The target is a probable chorismate pyruvate-lyase from Colwelliaceae.

Target sequence: MFELKQQFPIGLDVNWVSADNAPTLQRLNDWLLDPSSLTARLKQHCSDFKVQVLGQKIEGCQAHEANDKILLGEQVLVREVVLFCDDIPHVFARSLLPLRSLTGKQQALAHLGEQSLGQVLFNDPALRREVVEVAEIEPSLRVCELAAMLNLKVNHNLWGRRSLFFIEDKPLMVAEVFLPGARAYIQQEL

Starting nanobody, numbered sequentially along the chain: EVQLVESGGGLVQPGGSLRLSCAASDYENYINQVGWYRQAPGKGREFVAAINRDGISVYADSVKGRFTISRDNSKNTVYLQMNSLRAEDTAVYYCAALFRRRNREIYWGQGTQVTVSS

The two are predicted to dock like this:
């Protein structure tokens, strides 16, 4: 557990594409494009939900993560966590919170501790979700190395999504990668 | 080949104004975003301001209300209007750009010196 914190930041340098390019696998697609809280959905499928914080720091927004609302070089709070269900890692999440968005009531988002950012966001009635993008995760990325450190066998390409959220017109970005143990990859519907 | 050319630096007295420009040489690739950075002697490079294609702009707290970033898409140029200049604004100013077709790569200009001295 403490070894994971030494890996921070993992980063997520992927090529995000429109949700129209999501994979054709029905179960995976159902999880990737689910408009609801991923945290709430995970909790429905496990008895012991845990957030492991890898780290949190302020840095300049990098080119591969910049978009129309969170700009190149802008100071963002980066937060990385792993979501566990019954001691099995399911999701790696990387969030970018621009400092200009961490004002007023949203200042509390910098101090979440082991709370799920996704859960806190979905509990806010002012939440608006505009853009969902997807990416196939190349095996060479550090998130795949993280999966191996978590004793997960990476036998297939992983998938992630990135969502642009707004609270009171203040942008936030959350990216999530489904790790090899995630239910999104299970094909046992029969 | 994409090249960024900064201009407009110089020597100015405190309270004065300068206008910096960042122009791209490749007119087929419109600037998607421009960030301005500065580096004072003995210090690291610091973010100043950024603007995207749609005119959304962000500023460092140290320059809010004094600096204005703007763009002219027809000339593929971004401007930084610097008013009420102070000695602590003395630095080499760099533009960094993302182009529409090369959104993942940062292109840096060579820098332009701004000196605020009485």
């Amino acid at each position: 557990m403490f070894e994971l914190k030494q890996q921070f930041p993992i980063g997520l340098d992927v090529n995000w594409v429109s949700a129209d390019n999501a994979p054709t696998l029905q179960r995976l697609n159902d999880w990737l494009l689910d408009p609801s809280s991923l945290t709430a959905r995970l909790k429905q499928h496990c008895s012991d939900f845990k957030v492991q914080v890898l780290g949190q720091k302020i840095e300049g927004c990098q080119a591969h993560e910049a978009n129309d609302k969170i700009l190149l070089g802008e100071q963002v709070l980066v937060r990385e966590v792993v979501l566990f269900c019954d001691d099995i890692p399911h999701v790696f999440a990387r969030s970018l919170l621009p400092l200009r968005s961490l004002t007023g009531k949203q200042q509390a988002l910098a101090h979440l501790g082991e709370q799920s950012l996704g859960q806190v966001l979905f509990n806010d009635p002012a939440l608006r979700r505009e853009v969902v993008e997807v990416a196939e995760i190349e095996p060479s990325l550090r998130v795949c190395e993280l999966a191996a450190m978590l004793n997960l066998k990476v036998n297939h390409n992983l998938w992630g999504r990135r969502s642009l959220f707004f609270i009171e017109d203040k942008p936030l970005m959350v990216a999530e990668v489904f790790l090899p143990g995630a239910r999104a990859y299970i094909q046992q519907e029969l | 080949e994409v090249q960024l050319v900064e201009s407009g630096g110089g020597l100015v007295q405190p309270g004065g104004s300068l206008r910096l420009s960042c122009a791209a040489s490749d007119y087929e690739n419109y600037i998607n975003q421009v960030g301005w950075y500065r580096q004072a002697p003995g210090k690291g490079r610091e973010f100043v301001a950024a603007i995207n294609r749609d005119g959304i702009s962000v500023y460092a707290d140290s320059v809010k209300g004094r600096f204005t970033i703007s763009r002219d898409n027809s000339k593929n140029t971004v401007y930084l209007q610097m008013n009420s200049l102070r000695a602590e604004d003395t630095a080499v100013y760099y533009c960094a750009a993302l182009f529409r077709r090369r959104n993942r790569e940062i292109y840096w200009g060579q820098g332009t010196q701004v000196t605020v001295s009485s």

All structures and effects on binding described here are computed predictions, not laboratory measurements.

The first step, Asn32Ser in CDR1 with Phe99Arg in CDR3, is likely an improvement. Neither position holds a steady contact before or after, so the benefit may be indirect: the binder's Asn103 gains a hydrogen bond to the backbone of target Ala66. This variant becomes the template, the design on which further substitutions are made.

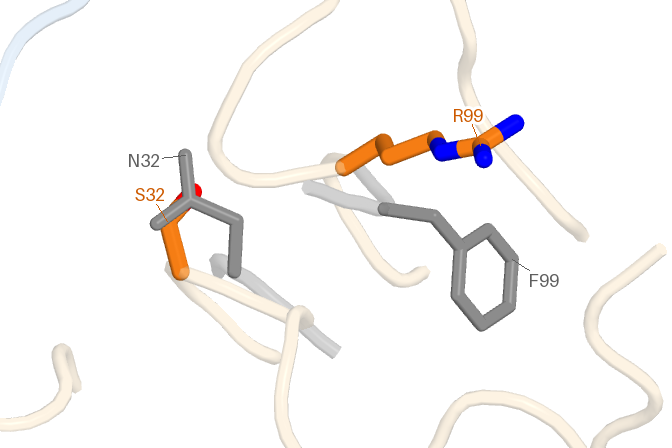
Asn32Ser and Phe99Arg, with old side chains gray and new ones orange; target residues, blue in close-ups, are too distant to appear. These views use one predicted model apiece and draw its polar contacts as dashes; the text goes by what most predictions agree on, which may be fewer bonds.

After Asn52Lys and Val58Tyr in CDR2, the interface is plausibly far less stable. In the template, Asn52 hydrogen-bonds to the backbone of target Asp68, and both positions rest against target Leu71. The variant cannot be placed reliably, perhaps because larger side chains crowd this patch. The template stays.

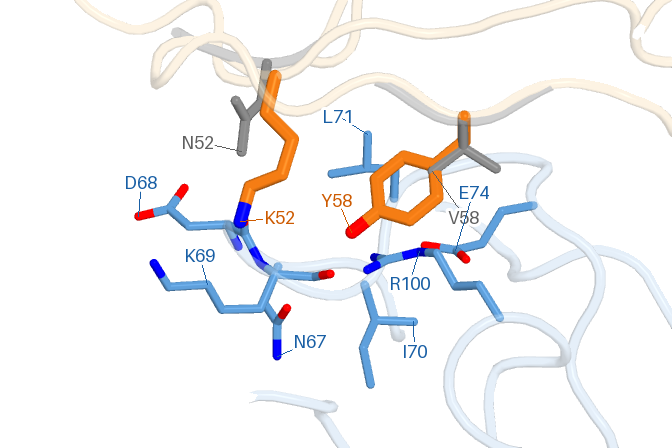
Val58Tyr and Asn52Lys laid onto the template's pose, near target Asp68, Leu71 and Glu74.

Set against the template, the Asn52Gly, Val58Leu and Asn103Tyr variant is predicted to bind far worse. Gly52 and Tyr103 give up the hydrogen bonds to the target backbone at Asp68 and Ala66, while Leu58 retains contact with target Leu71 and Glu74. Losing those polar anchors may be the main cost, and the variant is dropped.

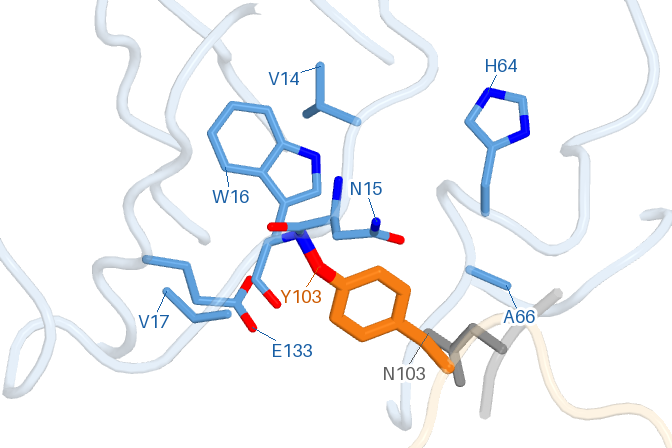
Asn103Tyr near target His64 and Ala66.

If Asp54Glu, Arg100Lys and Arg104Trp are introduced, binding is expected to improve. The pose shifts, and the longer Glu54 forms a salt bridge with target Lys69, which aspartate only grazed. Lys100 pairs with target Glu133. Trp104 trades arginine's contacts, including a salt bridge to target Asp13, for packing against target Asn67 and a hydrogen bond to Glu133. The binder's Ser32 also bonds to target Asp68. Better charge pairing may explain the gain, though the credit cannot be divided. This is the new template.

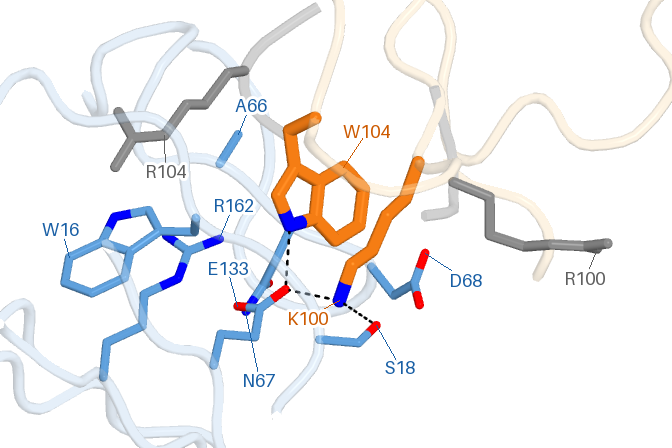
Arg104Trp and Arg100Lys near target Asn67 and Glu133, with the old binder laid onto the new pose.

Asn52Met with Trp104Asn is likely a large setback. Methionine lies against target Lys69 and Leu71, but its side chain cannot replace asparagine's hydrogen bond. Asn104 leaves target Asn67 and Glu133 for the backbone of Ala63 and Ala66, and the pose moves. The template is kept.

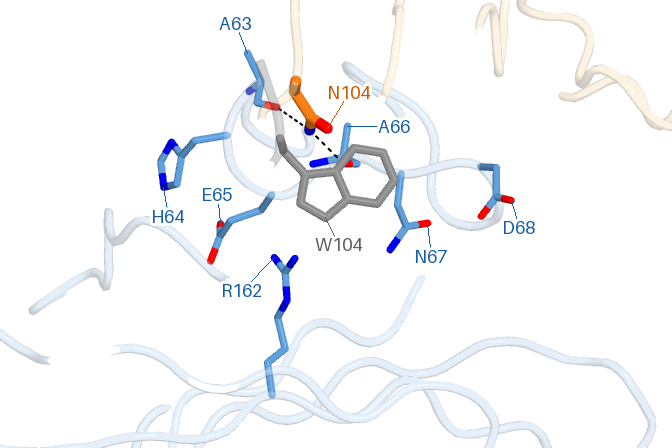
Trp104Asn near target Ala63, Ala66 and Asn67.

With Asn52Arg and Trp104Tyr, the interface is plausibly much less stable, and the pair is discarded. No dependable pose emerges. Tyrosine keeps an aromatic ring, but it may not reproduce the indole's fit, or arginine may be too long to bond to the target's Asp68 backbone.

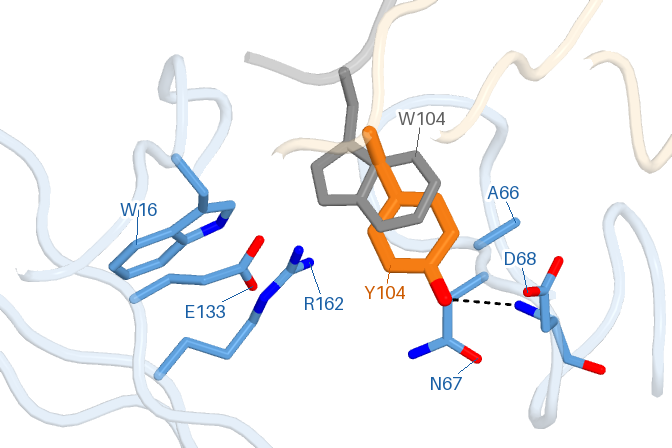
Trp104Tyr near target Asn67 and Glu133.

The Ser32Arg, Lys100Gln and Trp104His variant has inferior predicted binding to the template. Arg32 makes a salt bridge with target Asp68, but neutral Gln100 loses the one with target Glu133, and His104 moves to target Ala63 and His64 as the pose shifts. The new charge pair apparently does not make up for releasing Glu133, and the template stands.

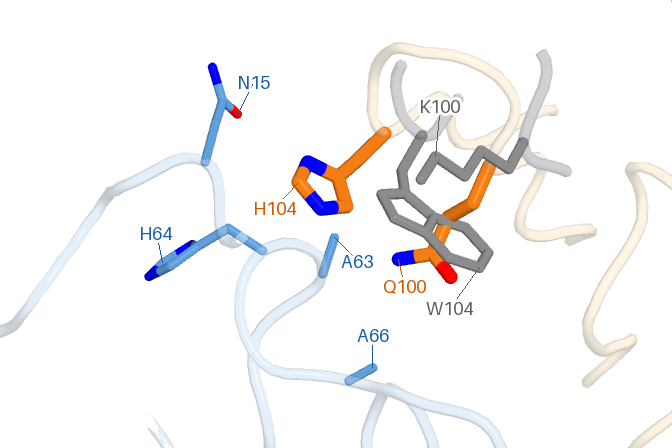
Trp104His and Lys100Gln near target Ala63, His64 and Ala66, with the old binder laid onto the new pose.

Introducing Ala50Asn, Val58Tyr and Asn103Asp is expected to weaken binding greatly. Asn50 bonds to the backbone of target Leu72, and Tyr58 leaves target Leu71 to lie along Gly73, Glu74 and Gln75, bonding to the last. Position 103 stays peripheral. The added hydrogen bonds may be a poor exchange for valine's nonpolar contact with Leu71. None of these substitutions is kept.

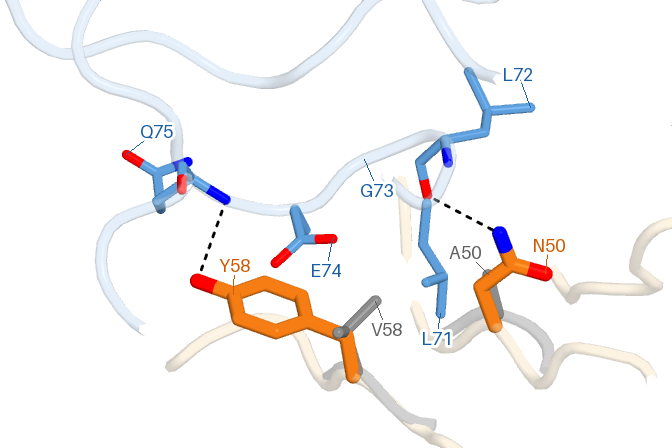
Val58Tyr and Ala50Asn beside target Leu71 through Gln75.

Ile51Val with Leu98Trp is likely a major setback. Position 51 only brushes target Leu71 either way. Trp98 extends leucine's contact with target Ala66 to Ala63 and Asn67, but the binder's Arg102 and Trp104 lose their hydrogen bonds to target Asn21 and Glu133. The bulky ring may displace the rest of CDR3, and the template is unchanged.

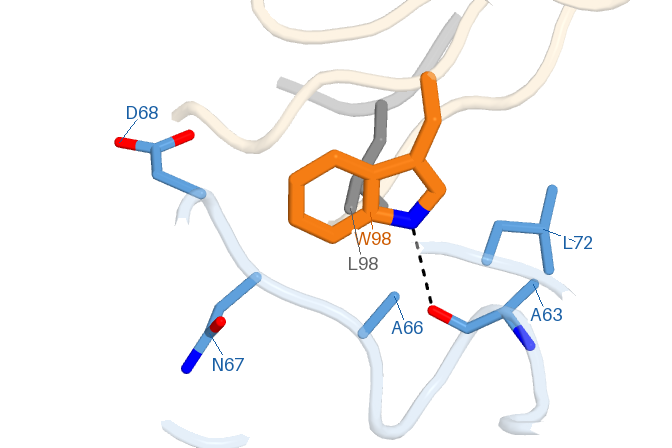
Leu98Trp near target Ala63, Ala66 and Asn67.

The interface after Gln33Val, Glu54Gln and Arg102Ile is plausibly far less stable, and the variant is set aside. Its placement is uncertain. Valine cannot make Gln33's side-chain hydrogen bonds to the backbone of target Asn67 and Leu72, Gln54 lacks the charge to pair with target Lys69, and Ile102 cannot bond to target Asn21.

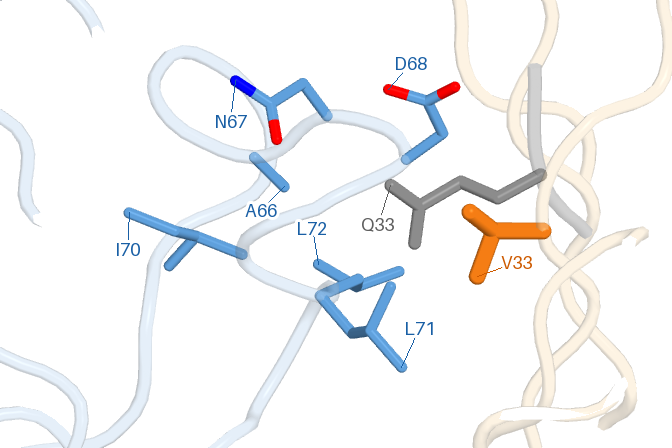
Gln33Val near target Asn67, Leu71 and Leu72.

Compared with the template, Val58Asn with Lys100Thr is modelled as binding far worse. Asn58 swaps packing against target Leu71 and Glu74 for backbone bonds to Leu72 and Gly73, while Thr100 gives up target Glu133. The binder's Ser32, Asn52 and Glu54 also lose their polar links to target Asp68 and Lys69, suggesting a broadly loosened grip. The template is retained.

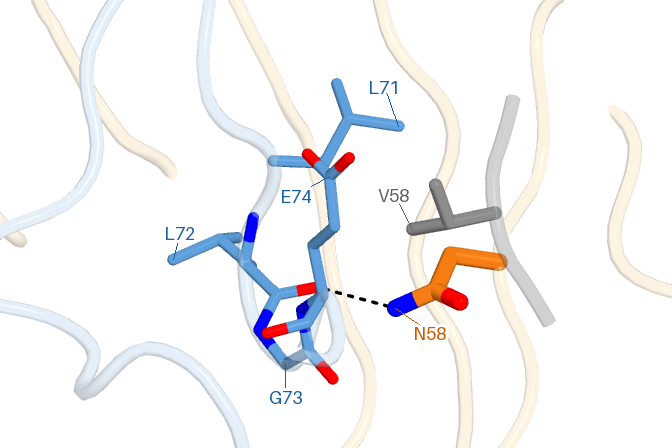
Val58Asn beside target Leu71 through Glu74.

If Ala50Val, Asn52Trp and Arg102Tyr are introduced, predicted binding weakens sharply. No trustworthy pose is found. Ala50 and Asn52 both sit by target Leu71, where added bulk may not fit, and Arg102's bond to target Asn21 is also at stake. These are not carried forward.

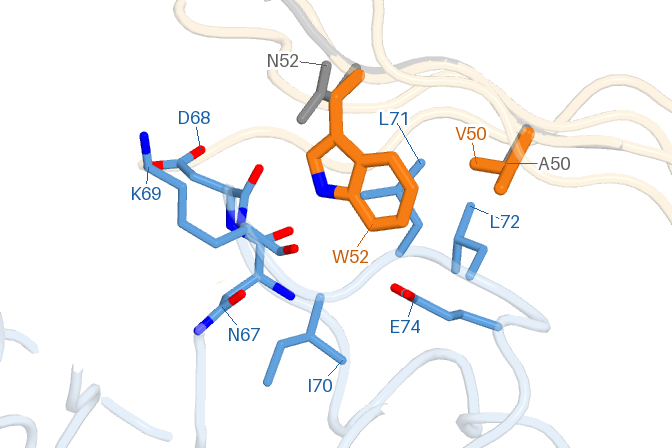
Asn52Trp and Ala50Val laid onto the template's pose, near target Asp68, Leu71 and Leu72.

Val34Phe in CDR1 with Ser57Ala in CDR2 is likely an improvement. Phe34 loses valine's marginal contact with target Leu72, and position 57 still only skims target Leu71, so their own contacts do not explain it. The binder's Gln33 gains a bond to the backbone of target Ile70, possibly through a subtle reseating of CDR1. This variant becomes the template.

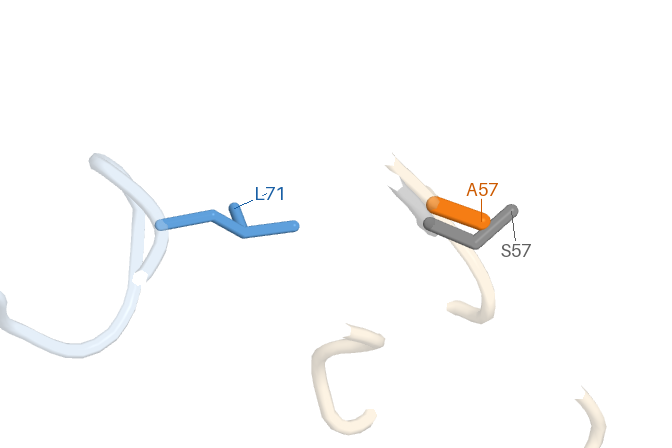
Ser57Ala beside target Leu71.

Ala57Val and Trp104Asn leave an interface that is plausibly much less stable. Val57 makes no lasting contact. Asn104 again turns to the backbone of target Ala63 and Ala66, abandoning Asn67, Asp68 and Glu133, and the pose shifts. The repeat suggests that tryptophan helps hold the binder's orientation. The template stays.

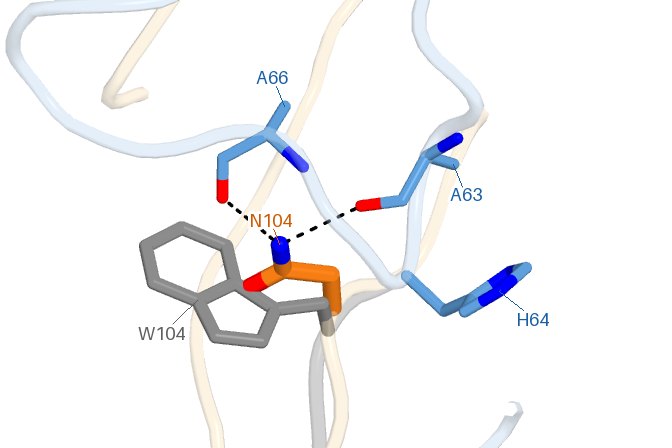
Trp104Asn near target Ala63, His64 and Ala66, with the old binder laid onto the new pose.

Against the template, the Ser32Gly and Gly35Leu variant shows far inferior predicted binding and is dropped. Gly32 loses the hydrogen bond to target Asp68. Leu35 presses against target Leu72, but the binder's Gln33 and Phe47 lose contact with that residue, as though the new side chain wedges them away.

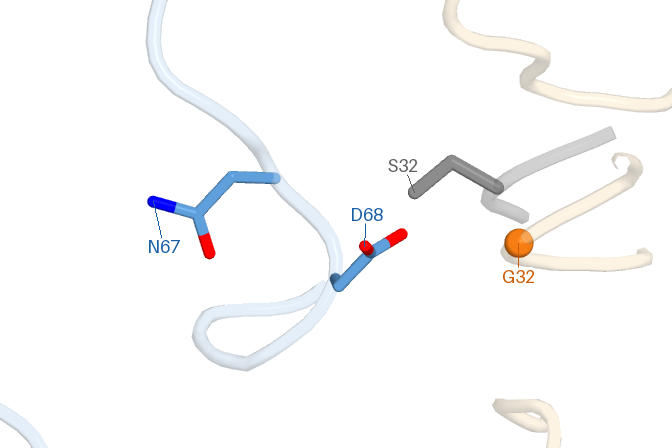
Ser32Gly near target Asn67 and Asp68.

With Ser32Asn and Leu98Arg, binding is expected to weaken greatly. Asn32 preserves the bond to target Asp68. Arg98 leaves target Ala66 and Asn67 for Leu72 and the Ala63 backbone, and the binder's Gln33 loses its bond to target Ile70. A long, charged side chain may suit this site poorly, and the template is kept.

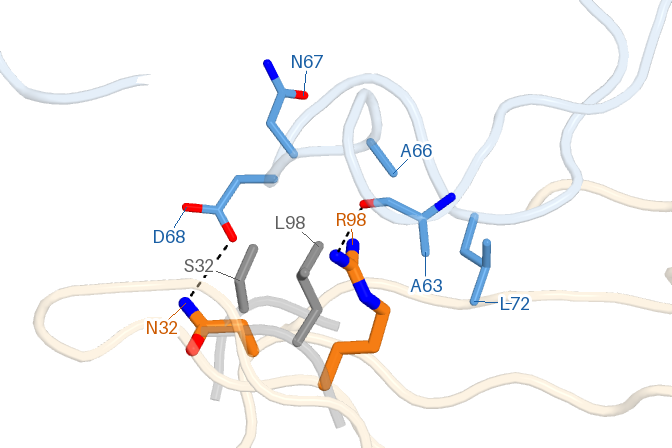
Leu98Arg and Ser32Asn near target Ala63, Asp68 and Leu72.

Ser32Ala with Arg102Ile is likely a wash. Ala32 rests against target Asp68 without a hydrogen bond, and Ile102 keeps the contact with target Val17 but not the bond to Asn21. Both bonds therefore seem dispensable. The template is not replaced.

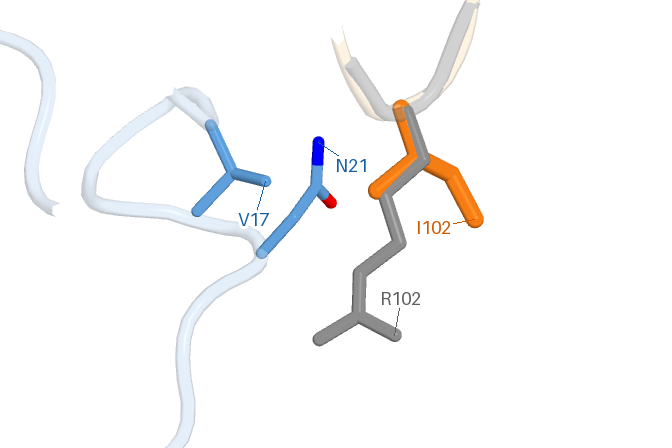
Arg102Ile near target Val17 and Asn21.

The best design carries Asn32Ser, Val34Phe, Asp54Glu, Ser57Ala, Phe99Arg, Arg100Lys and Arg104Trp. It is predicted to bind far better than the start, with a confidently modelled interface.

Final sequence: EVQLVESGGGLVQPGGSLRLSCAASDYENYISQFGWYRQAPGKGREFVAAINREGIAVYADSVKGRFTISRDNSKNTVYLQMNSLRAEDTAVYYCAALRKRRNWEIYWGQGTQVTVSS

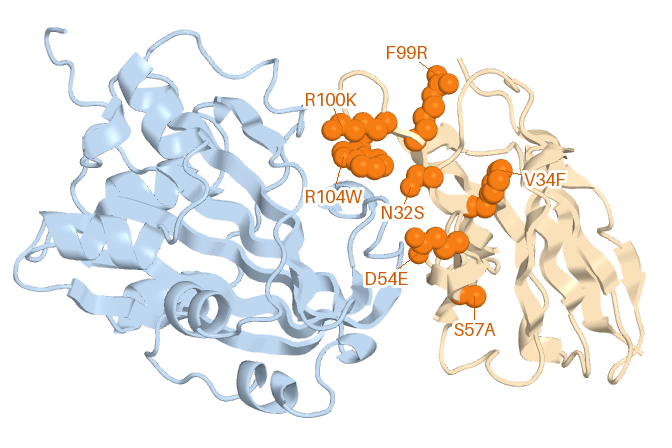
The final complex, with the target pale blue, the binder pale orange and side chains that differ from the start as orange spheres.

The predictions favor a binder that grips the target's loop from Ala66 to Leu72, though every step combines substitutions, so single-position preferences are inferred. Binder Gln33 and Asn52 supply amides that bond to this loop's backbone, and every variant replacing either fares far worse. Around target Leu71 and Leu72, the favored surface is nonpolar, with compact Ala50 and Val58, framework Phe47, and no side chain at Gly35. Binder Leu98 covers target Ala66 and Asn67.

On the flanks, the predictions favor an acid long enough to reach target Lys69 (Glu54), and a cation and an indole engaging target Glu133 (Lys100 and Trp104). Binder position 32 tolerates serine or alanine, and 102 arginine or isoleucine. They disfavor extra bulk at 35, 50, 52, 58 and 98, neutral residues at 100, and trading Trp104 or Val58 for asparagine, even when new hydrogen bonds appear.